The target is TsaE, a tRNA threonylcarbamoyladenosine biosynthesis protein from Aminobacterium: MEITTASPEETKQVGIYMSDHVYPGLSILLYGDLGAGKTMLVRGLGEGLGARGVRSPSFTLINEYNGRLPLAHVDLYRLEKGEEYDLGLSEYLDDGFVMVIEWPDRLNVLPPEDTWILFFDRVSENVRRISFEAKGEKACQKLHALYKELEESKS

The starting design is an 83-residue helical minibinder: QNDLNFEITNPEAMAALIRLLFKVQDEDPEFYFENSGPFFYMFSEIMQSDLSDEERSKKYKELYESLKEYYEKYKEEKKKKKQ

A model of the two together, with the target as the first chain:
Amino acid sequence: MEITTASPEETKQVGIYMSDHVYPGLSILLYGDLGAGKTMLVRGLGEGLGARGVRSPSFTLINEYNGRLPLAHVDLYRLEKGEEYDLGLSEYLDDGFVMVIEWPDRLNVLPPEDTWILFFDRVSENVRRISFEAKGEKACQKLHALYKELEESKS
Amino acid sequence: QNDLNFEITNPEAMAALIRLLFKVQDEDPEFYFENSGPFFYMFSEIMQSDLSDEERSKKYKELYESLKEYYEKYKEEKKKKKQ
């Protein structure tokens, strides 16, 4: 599945639509270079969940939010490529978090559970292309429902 | 990877590699744990490279084929050790 957005605001809106289809224990992997729209999509997801920041007592790479669902925003940009890290991410999934991970290539252990995988491509200054994949039956069902909603929102 | 499909975009090449990594992890977690690090290093290098989308796509395909070949060789060596 693939969509195109014409502005940062449209990319944020995709995140808002995503918030209606996420569920406890879902991981969302965001692949793409700097400026590809990942952070704007995460802002939309958080807004759609009504997310409010919670002070994290642990690693500064993980930001926790409370909302309709607990949200963990993980940004691994600063980690060294190819190094092994124990970040305790499986515990977030076990605790029912929705986990969104930027720069997931910095991890060498992929989520063992249901996953959405998003690939961002910068087509032009304001145009982004976002491709979607899913692992797991429920993740696939929810992703198809999201795509149907995105198509229905076109005017 | 098959370049004969009309147009293979950079996201499609990345998706193929990621699907294979998930498959390898599911099928043989021990092999994955011991051997995936270099492939993720190369993946990160390609993703952050200054290469064109076409060249990055080609490198993702090469990495995909390398992982596939290495995993198949590992499975064959494992079978031989059982004899």

Its first helix lies across target strands bearing Y31, I117 and F119, while its second runs along the target's W103 to L110 stretch. All structures and binding outcomes here are computed, not measured. Each step makes swaps in the template, the best design so far.

Should P to G at position 11 with D to F at position 53 be considered a gain-of-binding variant? Binder P11, in helix 1, grazes target F119, D121 and S131. Binder D53, in helix 3, sits near the like-charged target D121.

Prediction: No, binding is about neutral, and the template stays. F53 rests against target D121 and V123, binder R56 pairs with D121, and G11 skims target E2 and R129. Lost contacts with target N108 may offset the charge relief.

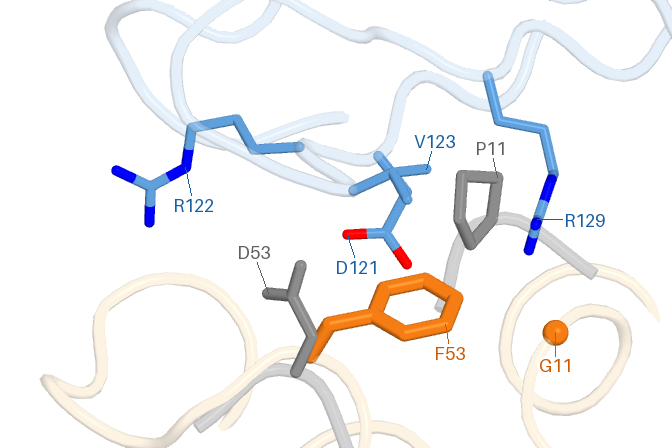
D to F at position 53 and P to G at position 11 near target D121, V123 and R129, with the old binder overlaid on the new pose, old side chains gray, new ones orange and target residues blue. These views use one predicted model apiece and draw its polar contacts as dashes; the text goes by what most predictions agree on, which may be fewer bonds.

Is I to L at position 18 with S to L at position 36 bad news for binding? Binder I18, in helix 1, lies against target Y31 and F119; S36, in helix 2, brushes target N108.

Prediction: Yes, very bad news, with no reliable placement on the target. Leucine branches differently from isoleucine and may fit the aromatic patch poorly, though either swap could be responsible.

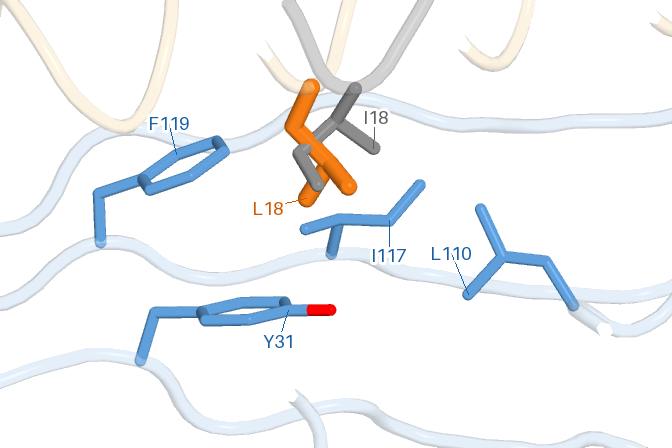
I to L at position 18, with target Y31, I117 and F119.

Is this binder improved by A to N at position 15 and G to T at position 37? Binder A15 nestles against target F119 and E133; G37, in helix 2, just reaches target G82 and N108.

Prediction: It appears not; binding worsens sharply and the pose becomes uncertain. Both swaps enlarge very small residues, so crowding is plausible.

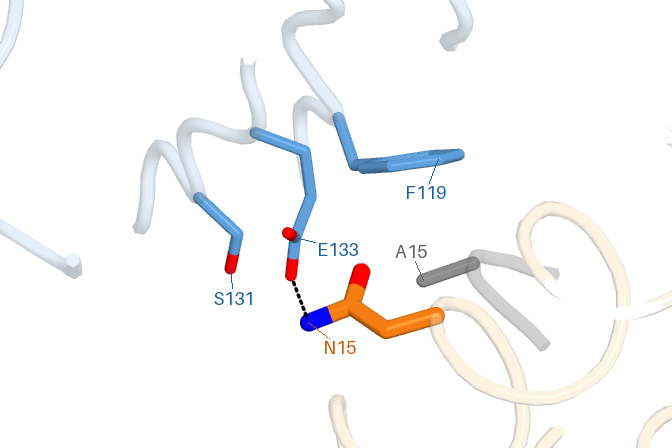
A to N at position 15, with target F119, S131 and E133.

Give a verdict on Q to V at position 25 with Y to D at position 41: tighter, looser, or same binding? Binder Q25, in helix 1, hydrogen-bonds to the backbone of target L110; Y41, in helix 2, leans on target K81.

Prediction: Much looser, without a dependable pose. Valine's side chain cannot hydrogen-bond, and aspartate lacks tyrosine's broad ring; either loss could matter.

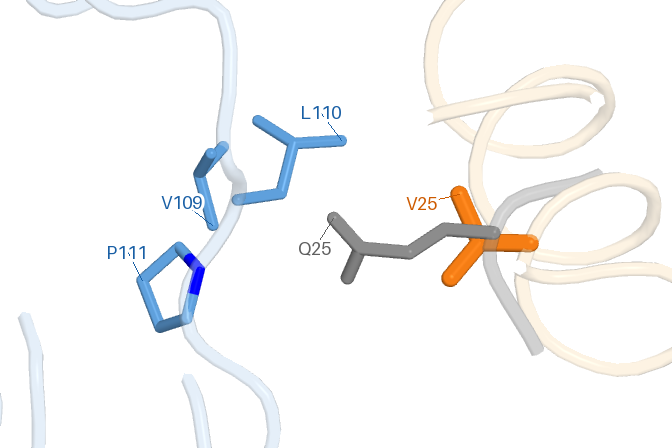
Q to V at position 25, overlaid on the earlier pose, with target V109, L110 and P111.

With I to K at position 18 and E to N at position 45, is the binder a weaker or stronger partner? Binder I18 covers target Y31 and F119, and E45, in helix 2, forms a salt bridge with target K81.

Prediction: Far weaker, it appears, and no trustworthy complex emerges. A charge on the hydrophobic patch is probably costly, and asparagine cannot keep the salt bridge.

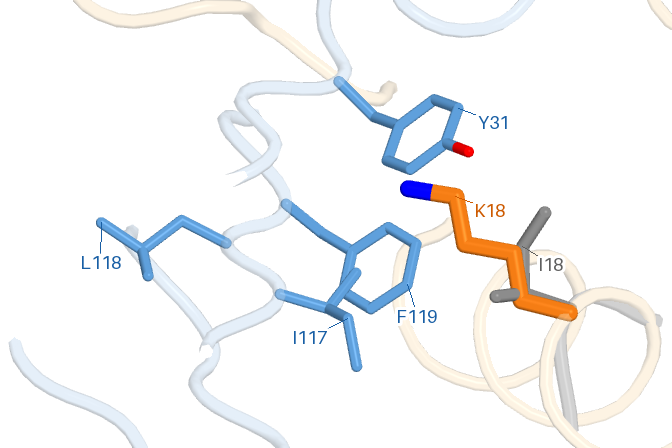
I to K at position 18, overlaid on the earlier pose, with target Y31, I117 and F119.

Does F to I at position 22 with F to Y at position 33 count as a gain-of-binding variant? Binder F22, in helix 1, sits among target L110, P111, I117 and K135; F33, in helix 2, hardly meets target E84.

Prediction: No, it loses binding, and its placement is unclear. The likelier cause is that isoleucine cannot fill the ring's space.

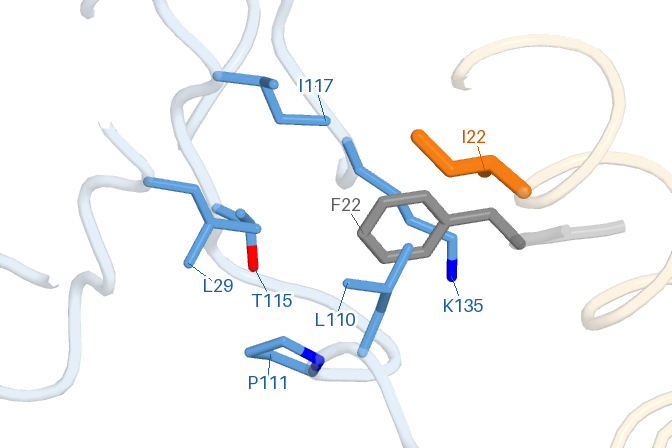
F to I at position 22, with target L110, P111, I117 and K135.

May I ask whether I to L at position 18 with E to Q at position 45 is bad news for binding? The template's I18 contacts target Y31 and F119, and its E45 pairs with target K81.

Prediction: Yes, it's bad news, again without a reliable pose. Every variant replacing I18 fares worse, suggesting that its shape matters, although the missing salt bridge may contribute here.

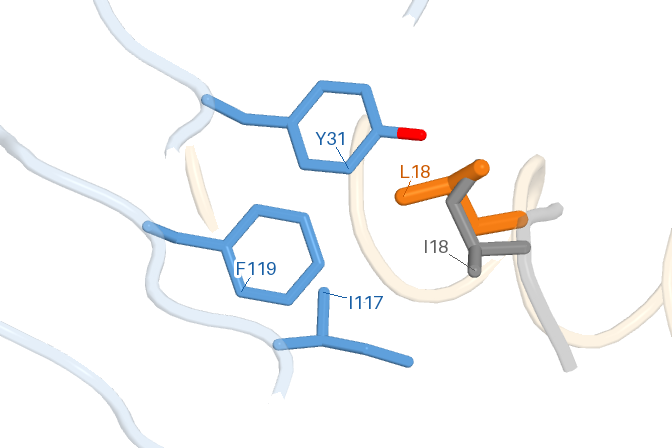
I to L at position 18, with target Y31, I117 and F119.

Do F to H at position 22 and E to R at position 45 improve this binder? Binder F22 occupies the site around target L110 and I117, while E45 attracts target K81.

Prediction: It appears not; binding worsens greatly and no convincing pose is found. Histidine is probably too polar for this site, and arginine may repel K81.

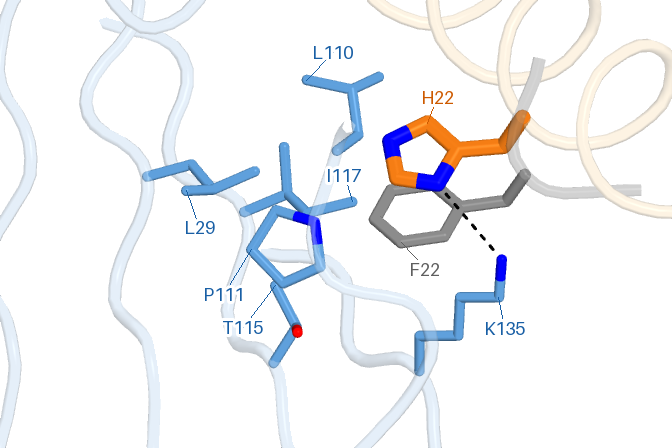
F to H at position 22, with target L110, P111, I117 and K135.

Tighter, looser, or same binding for F to M at position 33 with F to M at position 40? Binder F33 grazes target E84, and F40, also in helix 2, presses on target D105, N108 and L110.

Prediction: Tighter, and this becomes the template. M33 reaches target V109 while M40 keeps contact with D105, although binder Y32 stops resting on target N108 and Q48 loses its hydrogen bond to target K81. Flexible methionines may settle against this surface more easily than rigid rings, but neither swap can take sole credit.

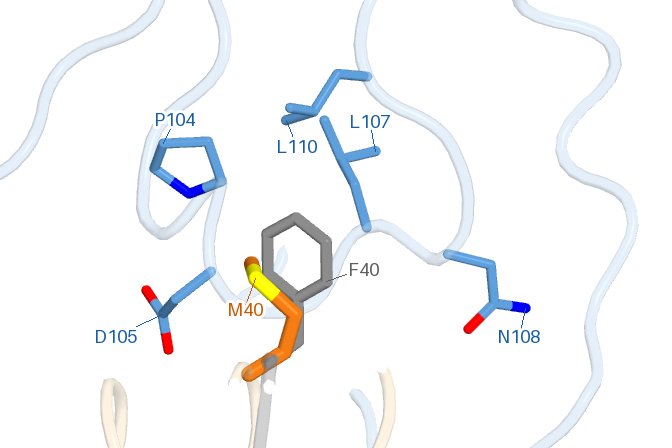
F to M at position 40, with target D105, N108 and L110.

Do Y to F at position 32 and S to T at position 44 make a weaker or stronger partner? In helix 2, binder Y32 touches target L110, while S44 touches target K81 and hydrogen-bonds to D105.

Prediction: Weaker, it appears. F32 still meets L110 and T44 keeps the hydrogen bond, but no longer fits against K81 and D105. Threonine's extra methyl or the missing tyrosine hydroxyl may be responsible.

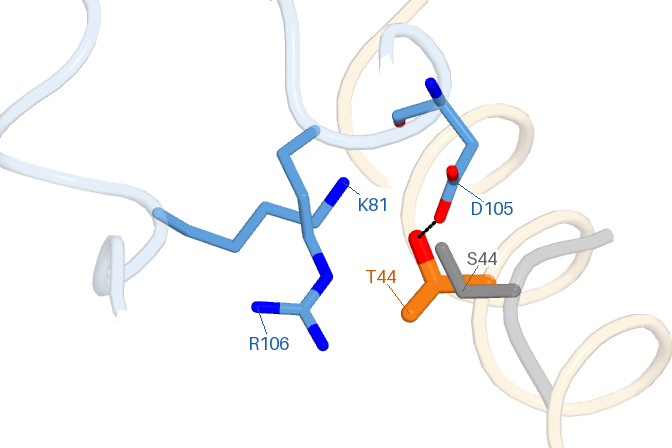
S to T at position 44, with target K81, D105 and R106.

Should E to Q at position 12 with R to M at position 19 be considered a gain-of-binding variant? In helix 1, binder E12 has no lasting target contact, and R19 forms a salt bridge with target E133.

Prediction: Yes, it gains binding, and both swaps enter the template. M19 lies against E133 without the salt bridge, and Q12 makes no consistent contact. The contacts do not explain the gain, but they suggest this bridge is dispensable.

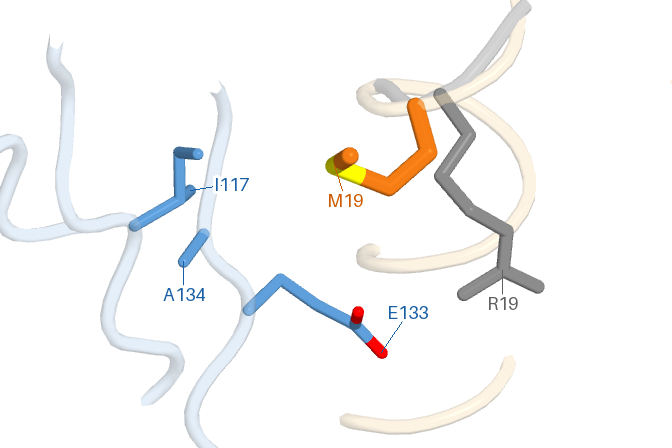
R to M at position 19, with target I117, E133 and A134.

Would D to Y at position 26 with S to R at position 44 be bad news for binding? Binder D26, in helix 1, forms a salt bridge with target K135; S44 hydrogen-bonds to target D105.

Prediction: Yes, very bad news. Y26 gives up the bridge and only brushes target E113. R44 pairs with D105 but approaches the positive target R106. Repulsion and the lost bridge probably outweigh the new pairing.

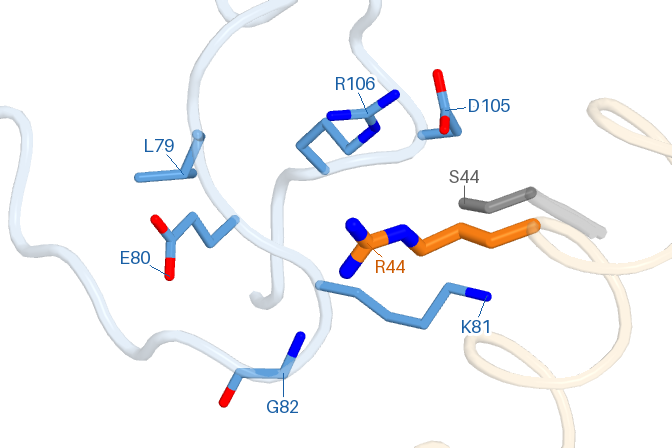
S to R at position 44, with target K81, D105 and R106.

Is this binder improved by F to R at position 43 and S to H at position 44? Binder F43, in helix 2, rests on target Y31, and S44 sits against target K81 and D105.

Prediction: It appears not; binding worsens. R43 leaves Y31 for a salt bridge with D105, H44 hydrogen-bonds to target R106 instead of D105, and binder Q48 loses target W103. The new polar links seem poor compensation for contact with these aromatic rings.

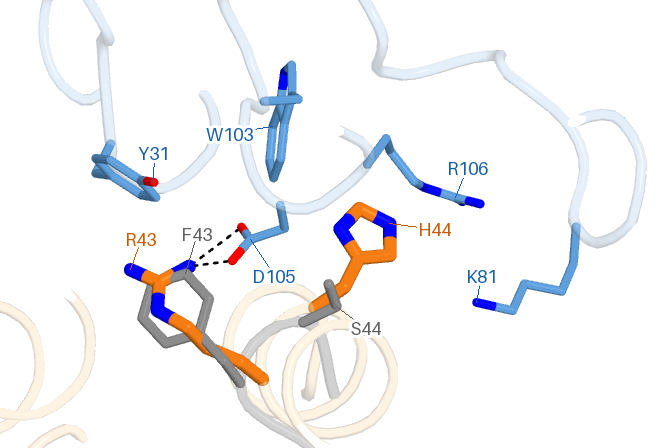
F to R at position 43 and S to H at position 44, with target Y31, W103, D105 and R106.

What is the verdict on M to V at position 33 with Y to F at position 41: tighter, looser, or same? Binder M33 touches target V109, and Y41 leans on target K81.

Prediction: About the same, so the template stays. F41 still meets K81, while V33 has no persistent contact. Neither the hydroxyl nor the V109 contact seems essential.

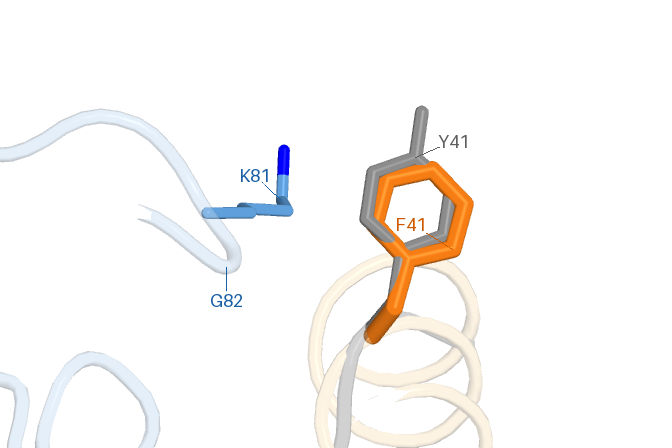
Y to F at position 41, with target K81 and G82.

Is the variant with P to M at position 11 and F to L at position 22 a weaker or stronger partner? Binder P11 now touches target D121, and F22 contacts target L29, L110, P111, I117 and K135.

Prediction: Weaker, it appears. M11 adds contact with target F119 and S131, but L22 loses L29 and P111. Like isoleucine and histidine, leucine probably fills this hydrophobic site less well than phenylalanine.

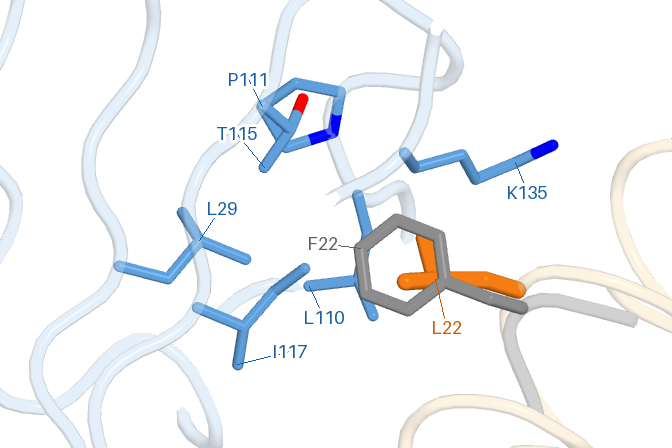
F to L at position 22, with target L29, L110, P111 and I117.

Is Q to S at position 25 with M to S at position 40 a gain-of-binding variant? Binder Q25 hydrogen-bonds to the target L110 backbone, and M40 lies on target D105.

Prediction: No, it loses binding. S40 still touches D105, but S25 scarcely reaches L110 and loses the bond. Binder M47 gains target D33, while contacts with target V109 and K81 disappear. Serine is probably too short at one or both positions.

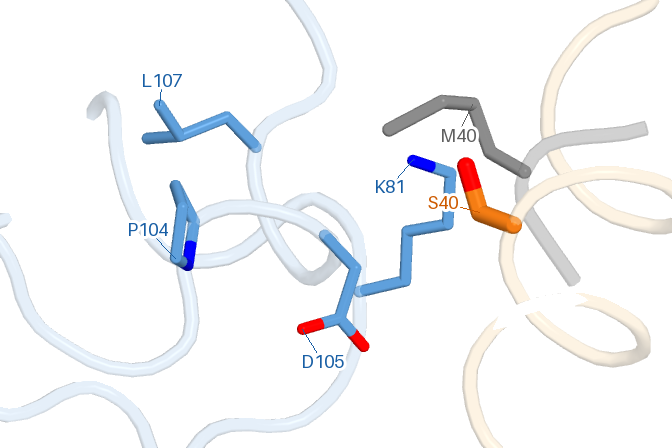
M to S at position 40, with target K81, P104 and D105.

If you don't mind my asking, is Q to Y at position 25 with S to Y at position 44 bad news for binding? Binder Q25 and S44 hydrogen-bond to target L110 and D105, respectively.

Prediction: Yes, it's bad news. Y25 touches target V109 and L110 without the backbone bond, while Y44 keeps the D105 bond and reaches target W103. Binder T9 gains target E2 and R129, but F22 loses P111 and I117, and M33 loses V109. The bulky rings may shift the binder out of its seat.

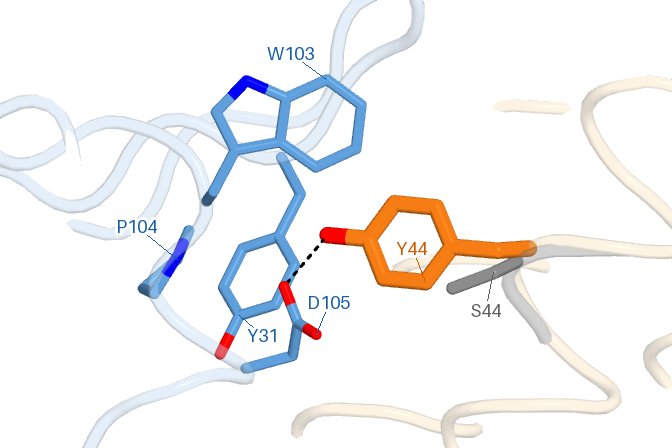
S to Y at position 44, with the old binder overlaid on the new pose, near target W103 and D105.

Do D to S at position 53 and Y to E at position 70 improve this binder? In helix 3, binder D53 sits near the negative target D121, and Y70 has no regular target contact.

Prediction: It appears so, and this becomes the template. S53 hydrogen-bonds to D121, E70 makes no steady contact, and binder T9 engages target E2 and R129. Trading repulsion for a hydrogen bond, which phenylalanine could not offer, is a plausible reason, though the swap at 70 may contribute.

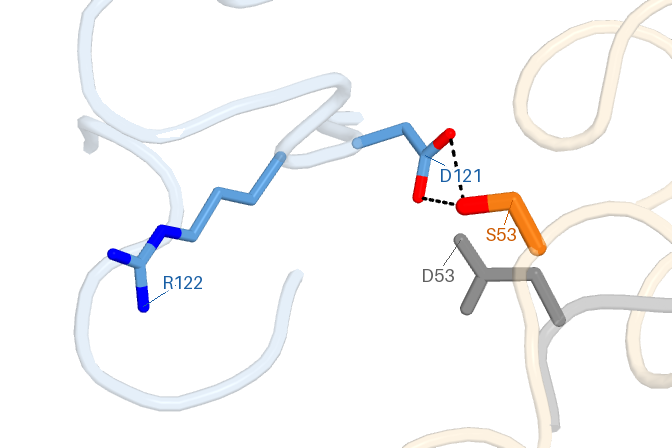
D to S at position 53, with target D121 and R122.

The best design overall carries Q12, M19, M33, M40, S53 and E70, and is predicted to bind far better than the start, with a confidently modelled interface: QNDLNFEITNPQAMAALIMLLFKVQDEDPEFYMENSGPFMYMFSEIMQSDLSSEERSKKYKELYESLKEEYEKYKEEKKKKKQ

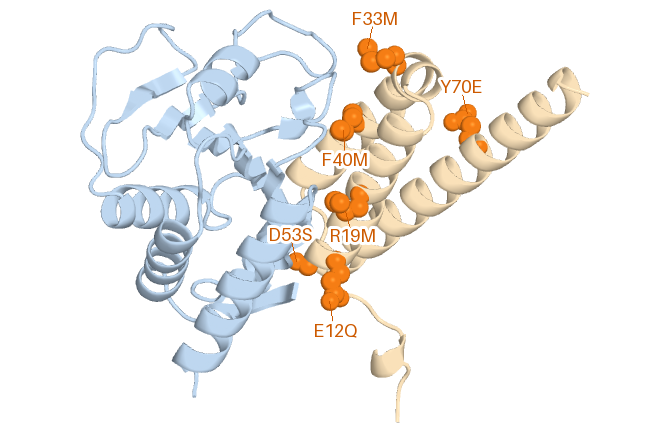
The final complex, with the target pale blue, the binder pale orange and side chains that differ from the start as orange spheres.

Since every step pairs swaps, lessons about single positions remain inferences. The predictions favor a hydrophobic center: binder M14, a small A15 and I18 over the target's Y31 and F119 patch, F43 on Y31, M47 against W103, and phenylalanine at 22 among L29, L110, P111 and I117. Methionine suits binder positions 19 and 40, while 33 and 41 show some tolerance.

Around that center, they favor binder Q25 bonded to the target L110 backbone, D26 paired with K135, a small S44 bonded to D105, and S53 and R56 meeting D121. They argue against reshaping I18, putting smaller or polar residues at 22, enlarging 44, removing the acid at 45, and placing like charges beside target R106 or D121.